The target was the DUF3168 domain-containing protein.

Target sequence: MASIYNDIRAALENKLANTANLPTGIAYENVSFSPTTGTSYLQTNFLPTLRRPAVRGLNPQQRYDGVFVVTAYTPEGNGPAAADSLANTILEAFEATTKISYSGDETITVSIDYAERQQGFLDAPWYYVPINIGWYVYNN

Starting minibinder sequence: SLRRRLRRLARQLYRVAERIQEPKNEKEEREAERELRRVLRELRRVEREDPRFFRKFLGRRYFPVYALFVHYARRFEREEQ

Here is the predicted structure of the unmutated complex.
């Protein structure tokens, strides 16, 4: 059986990639990506955090928790509006209570617990804004 | 220094995060949770000392430790209520 984490990662990445009004360039973890200076792009990080039995009993259903970080990069020097727009789009796509269905080896539902914007940072030639997305999954 | 202290705490958080995800047994789970709570308490102490530096240092793109810290804090605070 493929790792449930592989399916959860894919569900979140597919949701991001299919969201309208976002840059098409996405720097996924451990994938070569060469950003073009002057063109906005996104970066992702996938951070599993907890796995716990959801209920007591024999063979209990498991709950998996974690964070998906989507970081919006925009060219520096043009004010924060472009980054604010990308951040708002990401926050809406991953709004709390959103459910993302994904069919890997089995069908899973990734539930969004929260989505929160961090402060922006300068890293010339970029201005970037991380978005923290808390997720959870119950497996059967 | 504060920078050295935060770097050490960030490494501790990553190590305990690995332990808490798949503990071998109930005893190891409790030990990992106790260590996690200690690390979170120390991180909050640093946060109170210098909140701007805390967020800047832990919010860097290569080390998304701030996201991890916030997540565990939210989870454990909810469980205590």
């Amino acid at each position: 059986m493929a790792s449930i984490y592989n399916d959860i990662r894919a569900a979140l990445e597919n949701k991001l990639a299919n969201t309208a009004n976002l840059p098409t360039g996405i720097a996924y973890e451990n994938v070569s990506f060469s950003p073009t200076t002057g063109t906005s792009y996104l970066q992702t990080n996938f951070l599993p955090t907890l796995r716990r039995p959801a209920v007591r009993g024999l063979n209990p259903q498991q709950r998996y928790d974690g964070v998906f970080v989507v970081t919006a990069y925009t060219p520096e020097g043009n004010g924060p509006a472009a980054a604010d727009s990308l951040a708002n789009t990401i926050l809406e796509a991953f709004e709390a209570t959103t459910k993302i269905s994904y069919s890997g080896d089995e069908t899973i539902t990734v539930s969004i617990d929260y989505a929160e914007r961090q402060q922006g940072f300068l890293d010339a030639p970029w201005y970037y804004v991380p978005i923290n997305i808390g997720w959870y999954v119950y497996n059967n | 220094s504060l920078r050295r202290r935060l770097r050490r705490l960030a490494r501790q958080l990553y190590r305990v995060a690995e332990r808490i995800q798949e503990p071998k047994n109930e005893k190891e789970e409790r030990e990992a949770e106790r260590e996690l709570r200690r690390v979170l308490r120390e991180l909050r102490r640093v946060e109170r000392e210098d909140p701007r530096f805390f967020r800047k240092f832990l919010g860097r793109r290569y080390f998304p430790v701030y996201a991890l810290f916030v997540h565990y804090a939210r989870r454990f605070e909810r469980e205590e209520q």

All structures and binding outcomes described here were predicted by computation, and none was measured.

In the first trial, with its Arg55 changed to Ile, Arg74 to Leu and Glu79 to Tyr, the binder was predicted to bind far worse. Arg74, on helix 4, had lain against the target's Tyr114 and formed a salt bridge with its Glu116, and leucine did neither. The other two positions made little contact before or after, so the lost bridge was a plausible, though unisolated, cause. The starting design remained the running best.

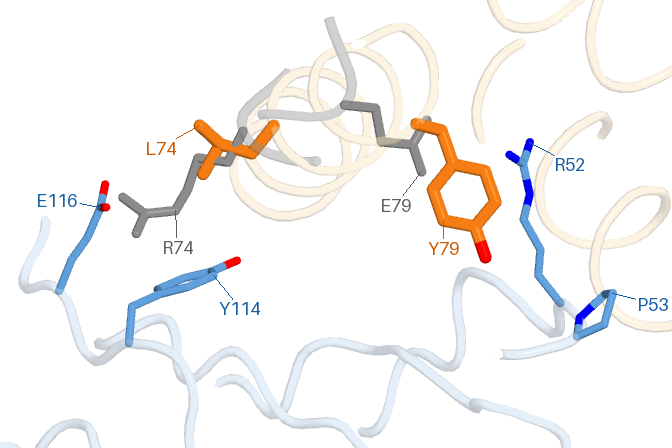
Arg74 to Leu and Glu79 to Tyr near the target's Arg52, Tyr114 and Glu116, with old side chains gray, new ones orange and target residues blue. Dashes in these pictures mark polar contacts in a single prediction; the text counts only contacts that most of the models share.

His71 to Phe, also on helix 4, seemed to enhance predicted affinity. Histidine had hydrogen-bonded to the target's Thr49 and Tyr114. Phenylalanine gave up those bonds but still packed against the target's Thr49 and Val67 and reached its Leu50 and Asp65, suggesting that broader nonpolar coverage outweighed the loss. This design became the running best.

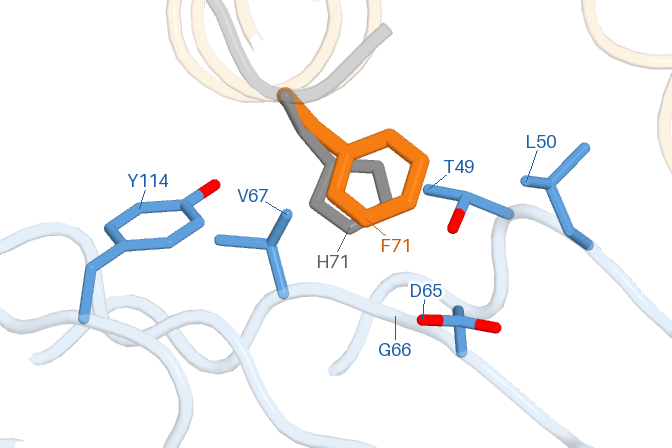
His71 to Phe among the target's Thr49, Leu50, Asp65, Val67 and Tyr114.

When Glu29 to Arg was introduced into helix 2, predicted binding weakened. A salt bridge with the target's Arg52 gave way to a meeting of like charges, and the binder's Ile20 and Gln21 lost backbone hydrogen bonds to that stretch. Repulsion was the likely cause, and the replacement was dropped.

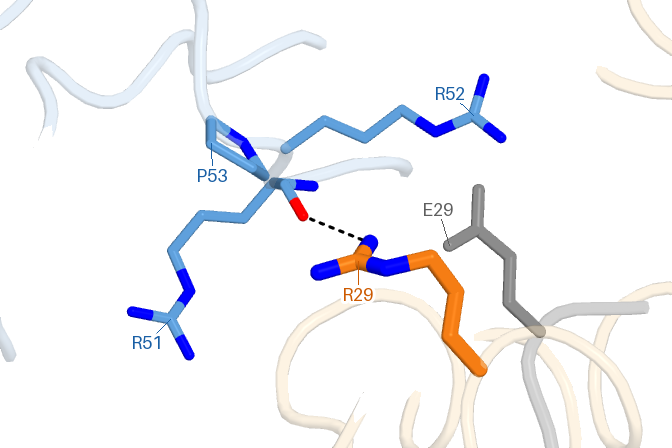
Glu29 to Arg beside the target's Arg51, Arg52 and Pro53.

Given Gln21 to Ala, Tyr66 to Gln and Phe71 to His, the binder was expected to bind far worse. Histidine regained its hydrogen bonds but lost the target's Leu50, Gln66 only grazed the target's Gln118 where tyrosine had packed, and Ala21, on helix 1, shifted toward the target's Tyr5. Undoing the earlier gain probably contributed, and the set was discarded.

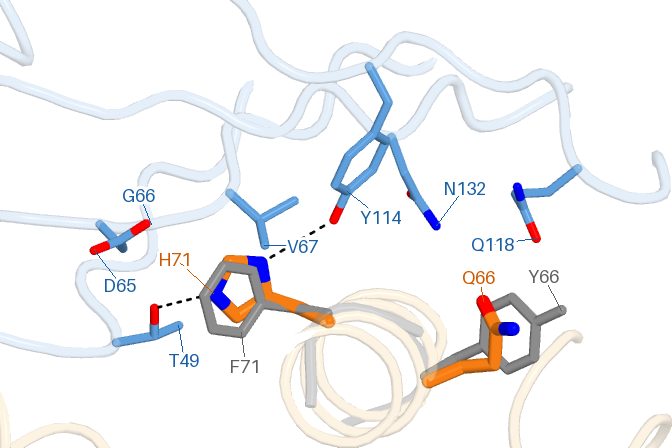
Phe71 to His and Tyr66 to Gln near the target's Thr49, Val67, Tyr114 and Gln118.

Leu68 to Val, Tyr72 to Gln and Phe76 to Tyr together appeared to diminish predicted affinity sharply, and were not kept. On helix 4, Leu68 had covered the target's Leu47, while Tyr72 and Phe76 had covered its Leu50. Smaller or more polar side chains may have suited these leucines poorly, but the variant could not be placed reliably on the target, leaving its contacts unknown.

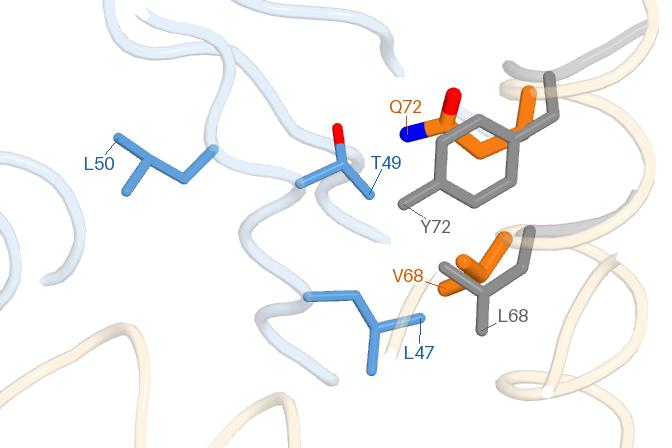
Tyr72 to Gln and Leu68 to Val with the target's Leu47, Thr49 and Leu50.

With Gln21 to Glu, Glu26 to Phe and Lys56 to Ile, modelled binding was essentially unchanged, and the running best stood. Glu21 retained its packing on the target's Pro48 and Thr49 and its backbone hydrogen bonds, which required no particular side chain. Ile56, on helix 3, met the target's Phe121 as lysine had, and position 26 stayed peripheral.

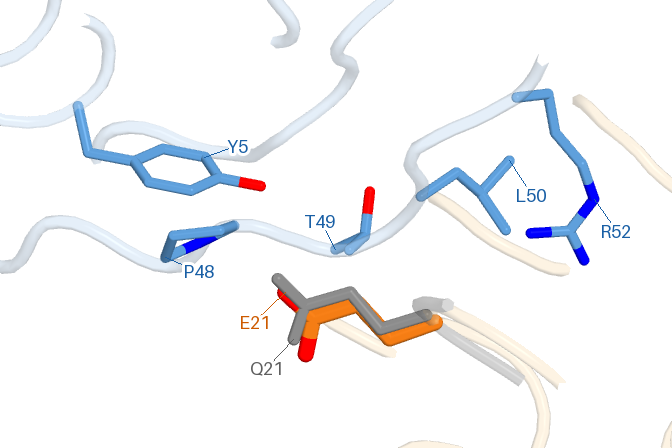
Gln21 to Glu near the target's Tyr5, Pro48, Thr49 and Arg52.

A binder carrying Leu68 to Phe alone was predicted to bind far worse. Leucine had rested on the target's Leu47, whereas the variant yielded no trustworthy complex. The ring may have been too bulky for the site, and leucine was retained.

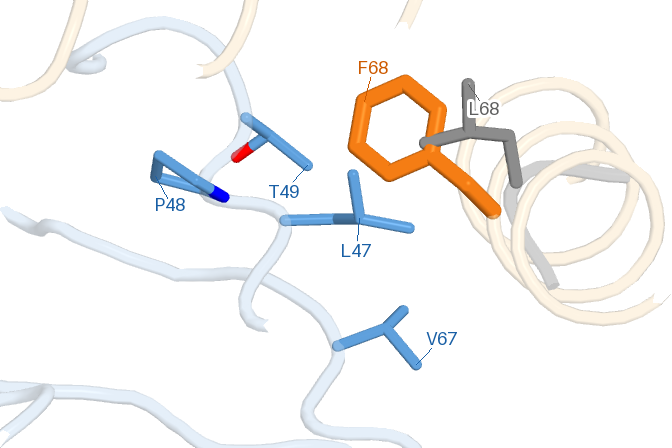
Leu68 to Phe beside the target's Leu47, Pro48, Thr49 and Val67.

Pro23 to Arg, in the loop after helix 1, seemed to lower computed affinity and was set aside. Proline had packed on the target's Arg52. Arginine hydrogen-bonded to the backbone of the target's Arg51 but brought like charges together, and the binder's Ile20 and Gln21 lost backbone bonds. As at position 29, added positive charge apparently suited this basic stretch poorly.

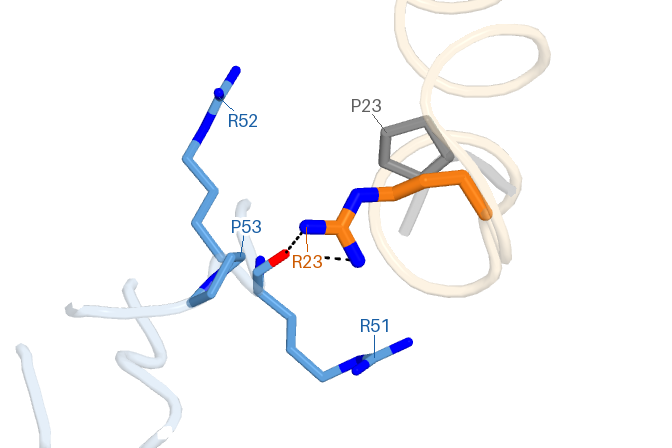
Pro23 to Arg facing the target's Arg51, Arg52 and Pro53.

When Tyr62 to Phe was introduced, predicted binding stayed about the same. Neither residue, in the loop before helix 4, made lasting contact with the target, so the hydroxyl presumably mattered little. Tyrosine was kept.

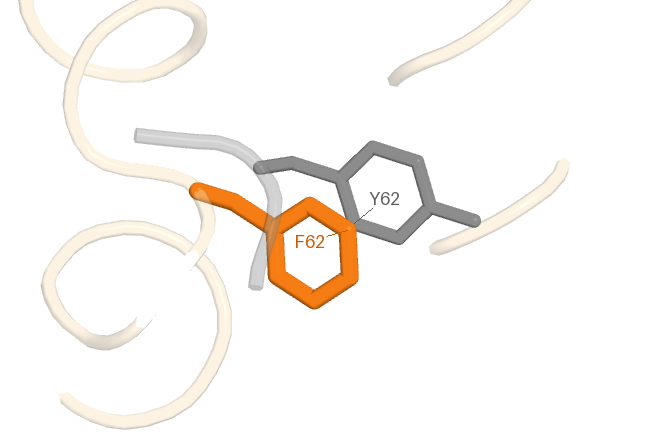
Tyr62 to Phe, with no target residue near enough to be drawn.

Given Leu68 to Ala, the binder was expected to bind worse. Alanine scarcely reached the target's Leu47, and a new hydrogen bond from the binder's Tyr66 to the target's Gln118 evidently did not compensate. Leucine stayed, its size apparently a better fit than either a methyl group or a ring.

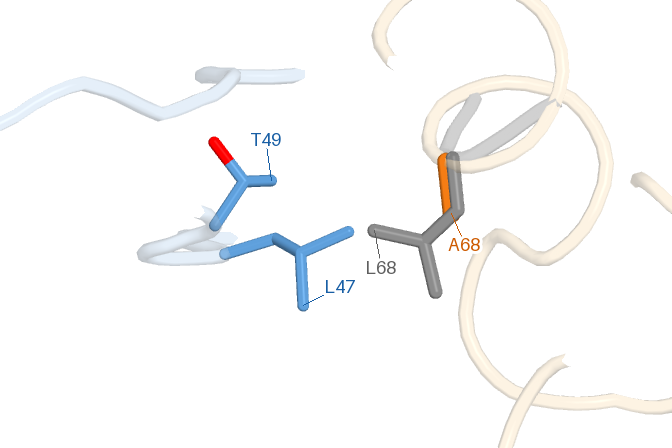
Leu68 to Ala near the target's Leu47 and Thr49.

Gln21 to Ala with Phe63 to Val appeared to raise predicted affinity, and the pair entered the running best. Ala21 kept contact with the target's Pro48 and traded backbone hydrogen bonds with its Arg51 and Arg52 for one with its Tyr5. On helix 4, Val63 packed on the target's Pro130 in place of its Asn45 and Val69. Smaller side chains may have let the binder settle differently, but neither replacement could be credited alone, and Ala21 had also appeared in a much poorer design.

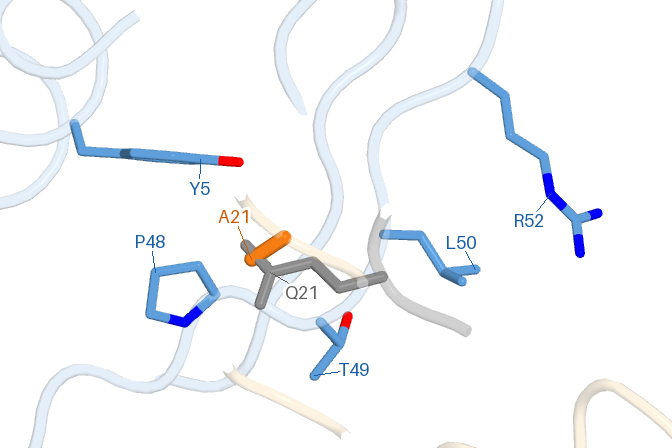
Gln21 to Ala near the target's Tyr5, Pro48, Thr49 and Arg52.

When Leu68 to Ala was introduced into this new running best, modelled binding weakened again. Packing on the target's Leu47 dwindled to a glancing touch, and the binder's Glu33 lost a salt bridge with the target's Arg52. The repetition supported a need to fill this site, and leucine remained.

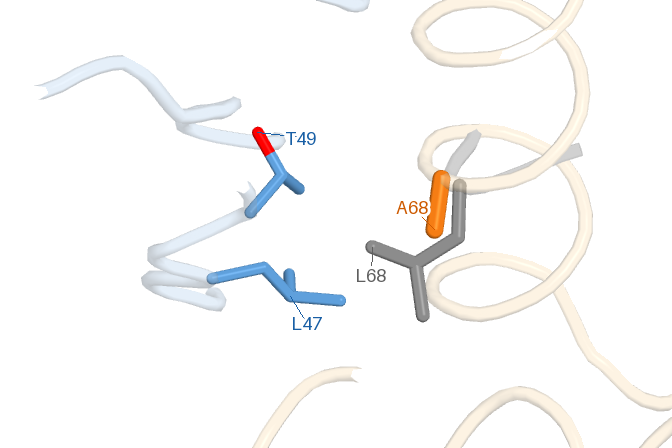
Leu68 to Ala with the target's Leu47 and Thr49.

With Phe71 to Val, the binder was predicted to bind worse, and the replacement was rejected. Valine still packed on the target's Thr49 and Val67 but fell short of its Leu50 and Asp65, and the binder's Tyr72 also lost that leucine. Nonpolar character without the ring's reach was apparently insufficient.

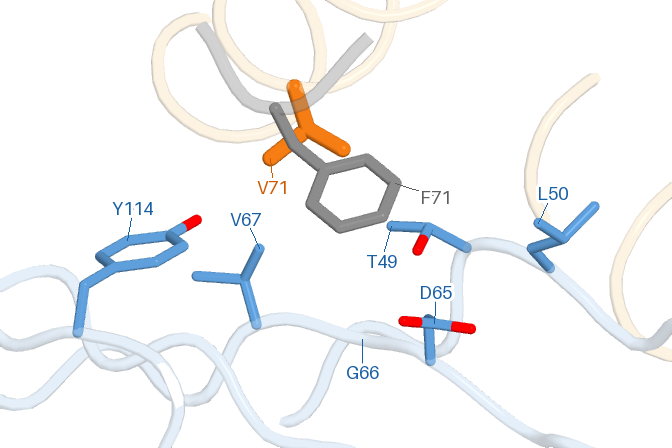
Phe71 to Val among the target's Thr49, Leu50, Asp65 and Val67.

Ala17 to Asn, Val70 to Asn and Arg75 to Gln seemed to enhance computed affinity, and all were carried forward. Asn17, on helix 1, hydrogen-bonded to the backbone of the target's Pro48, which alanine had only brushed. On helix 4, Asn70 bonded to the target's Gln118 where valine had made no stable contact, while Gln75 preserved packing on the target's Leu50 without placing a positive charge near its Arg63. Any of these could have contributed.

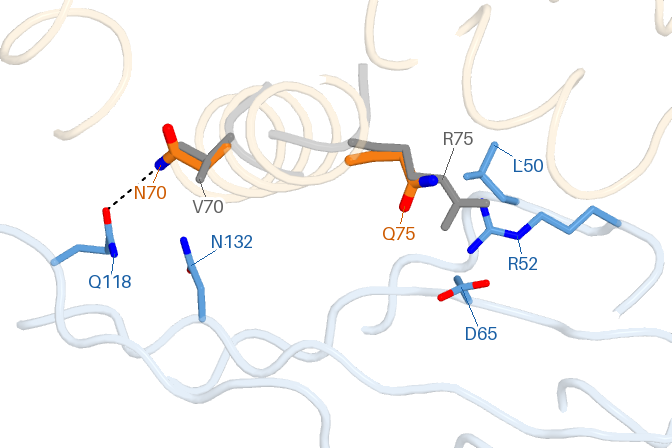
Arg75 to Gln and Val70 to Asn near the target's Leu50, Asp65, Gln118 and Asn132.

Introducing Glu29 to Asp, Lys56 to Ser and Arg74 to Lys left predicted binding essentially unchanged, and the running best was retained. Lys74 kept both the packing on the target's Tyr114 and the bridge to its Glu116, suggesting that either long, basic side chain served. Position 29 was by then marginal, and Ser56 loosened contact with the target's Phe121 at no evident cost.

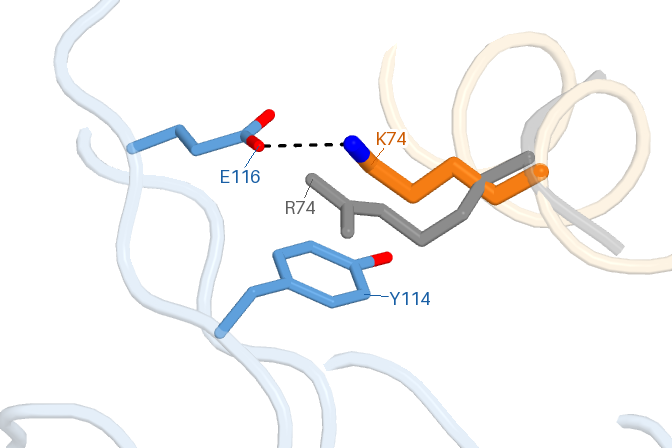
Arg74 to Lys beside the target's Tyr114 and Glu116.

Given Ala21 to Met, Arg60 to Lys and Ala67 to Met, the binder was predicted to bind far worse. Met21 lost backbone hydrogen bonds with the target's Tyr5 and Thr49, and Lys60, on helix 3, lost arginine's bond to the backbone of the target's Leu122. Met67, on helix 4, added packing on the target's Val69, Gln118 and Asn132, but its bulk may have displaced the binder. The causes could not be separated, and all were dropped.

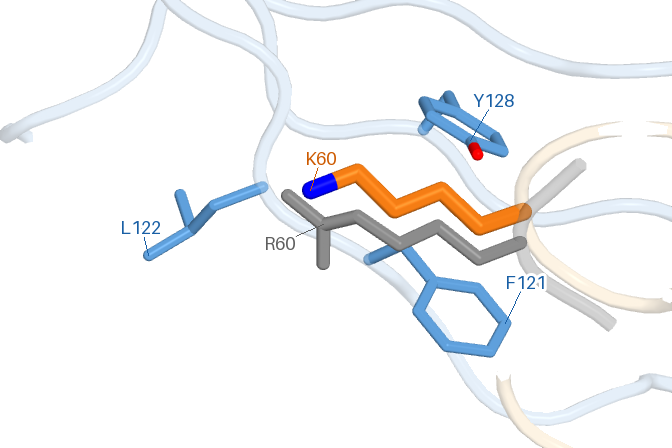
Arg60 to Lys near the target's Phe121, Leu122 and Tyr128.

Ile20 to Ala with Tyr62 to Phe seemed to leave modelled affinity intact, and neither was adopted. Ala20, on helix 1, still touched the target's Leu50, and the binder's Glu33 and Leu36 now packed there too, perhaps offsetting the lost bulk. Position 62 again stayed clear of the target.

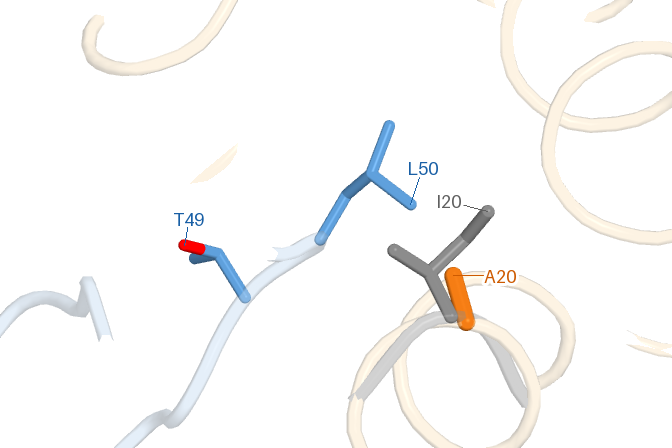
Ile20 to Ala beside the target's Thr49 and Leu50.

When Glu22 to Phe, Asn70 to Gln and Phe71 to Thr were introduced, predicted binding changed little, so the running best stood. Phe22, in the loop, still packed on the target's Tyr5, and Gln70 hydrogen-bonded to its Asn132 as well as its Gln118. Thr71 surrendered most of the ring's packing but bonded to the target's Tyr114. The new polar contacts may have balanced that loss, although this trial did not isolate the threonine.

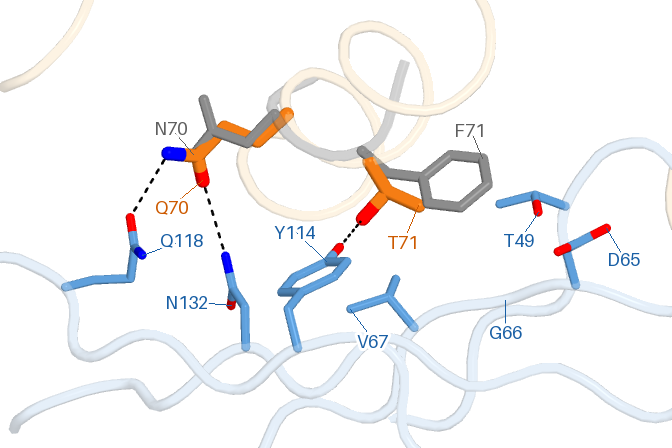
Phe71 to Thr and Asn70 to Gln near the target's Val67, Tyr114, Gln118 and Asn132.

With Asn25 to Ser in the loop and Phe57 to Ala on helix 3, the binder was expected to bind worse, and the pair was discarded. Neither position held the target before or after. Although the binder's Pro23 lost its packing on the target's Arg51, the contacts offered no clear explanation.

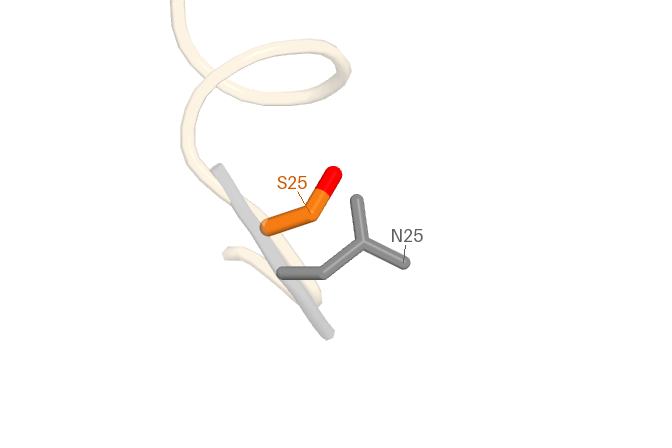
Asn25 to Ser, with no target residue close enough to be shown.

The best design overall combined Ala17 to Asn, Gln21 to Ala, Phe63 to Val, Val70 to Asn, His71 to Phe and Arg75 to Gln. It was predicted to bind far better than the starting design, with a confidently modelled interface.

Final sequence: SLRRRLRRLARQLYRVNERIAEPKNEKEEREAERELRRVLRELRRVEREDPRFFRKFLGRRYVPVYALFNFYARQFEREEQ

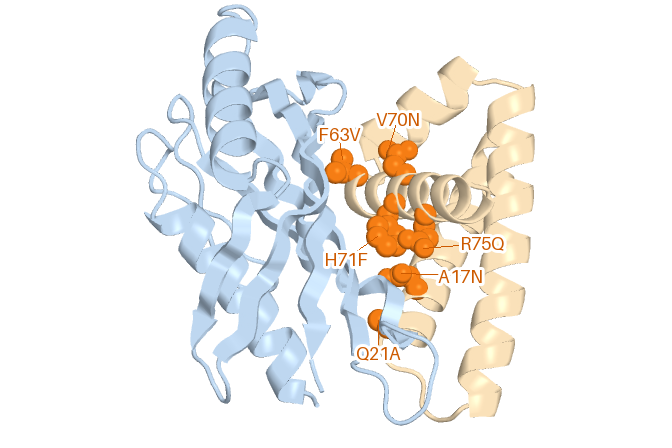
The whole final complex, with the target pale blue, the binder pale orange and side chains differing from the start as orange spheres.

The predictions favored a binder whose helix 4 covered the target's strand from Leu47 to Leu50, with leucine at binder position 68, phenylalanine at 71 and tyrosine at 72. Around this core, the favored designs had a long, basic residue at 74 for the target's Tyr114 and Glu116, Arg78 for its Asp113, and Arg60 against its Phe121 and Leu122. Neutral amides at binder positions 17, 70 and 75 and small side chains at 21 and 63 were favored as groups, without individual credit. The predictions argued against shrinking or enlarging the binder's Leu68, giving up its Phe71 without compensating contacts, and placing arginine at 23 or 29, opposite the target's Arg51 and Arg52.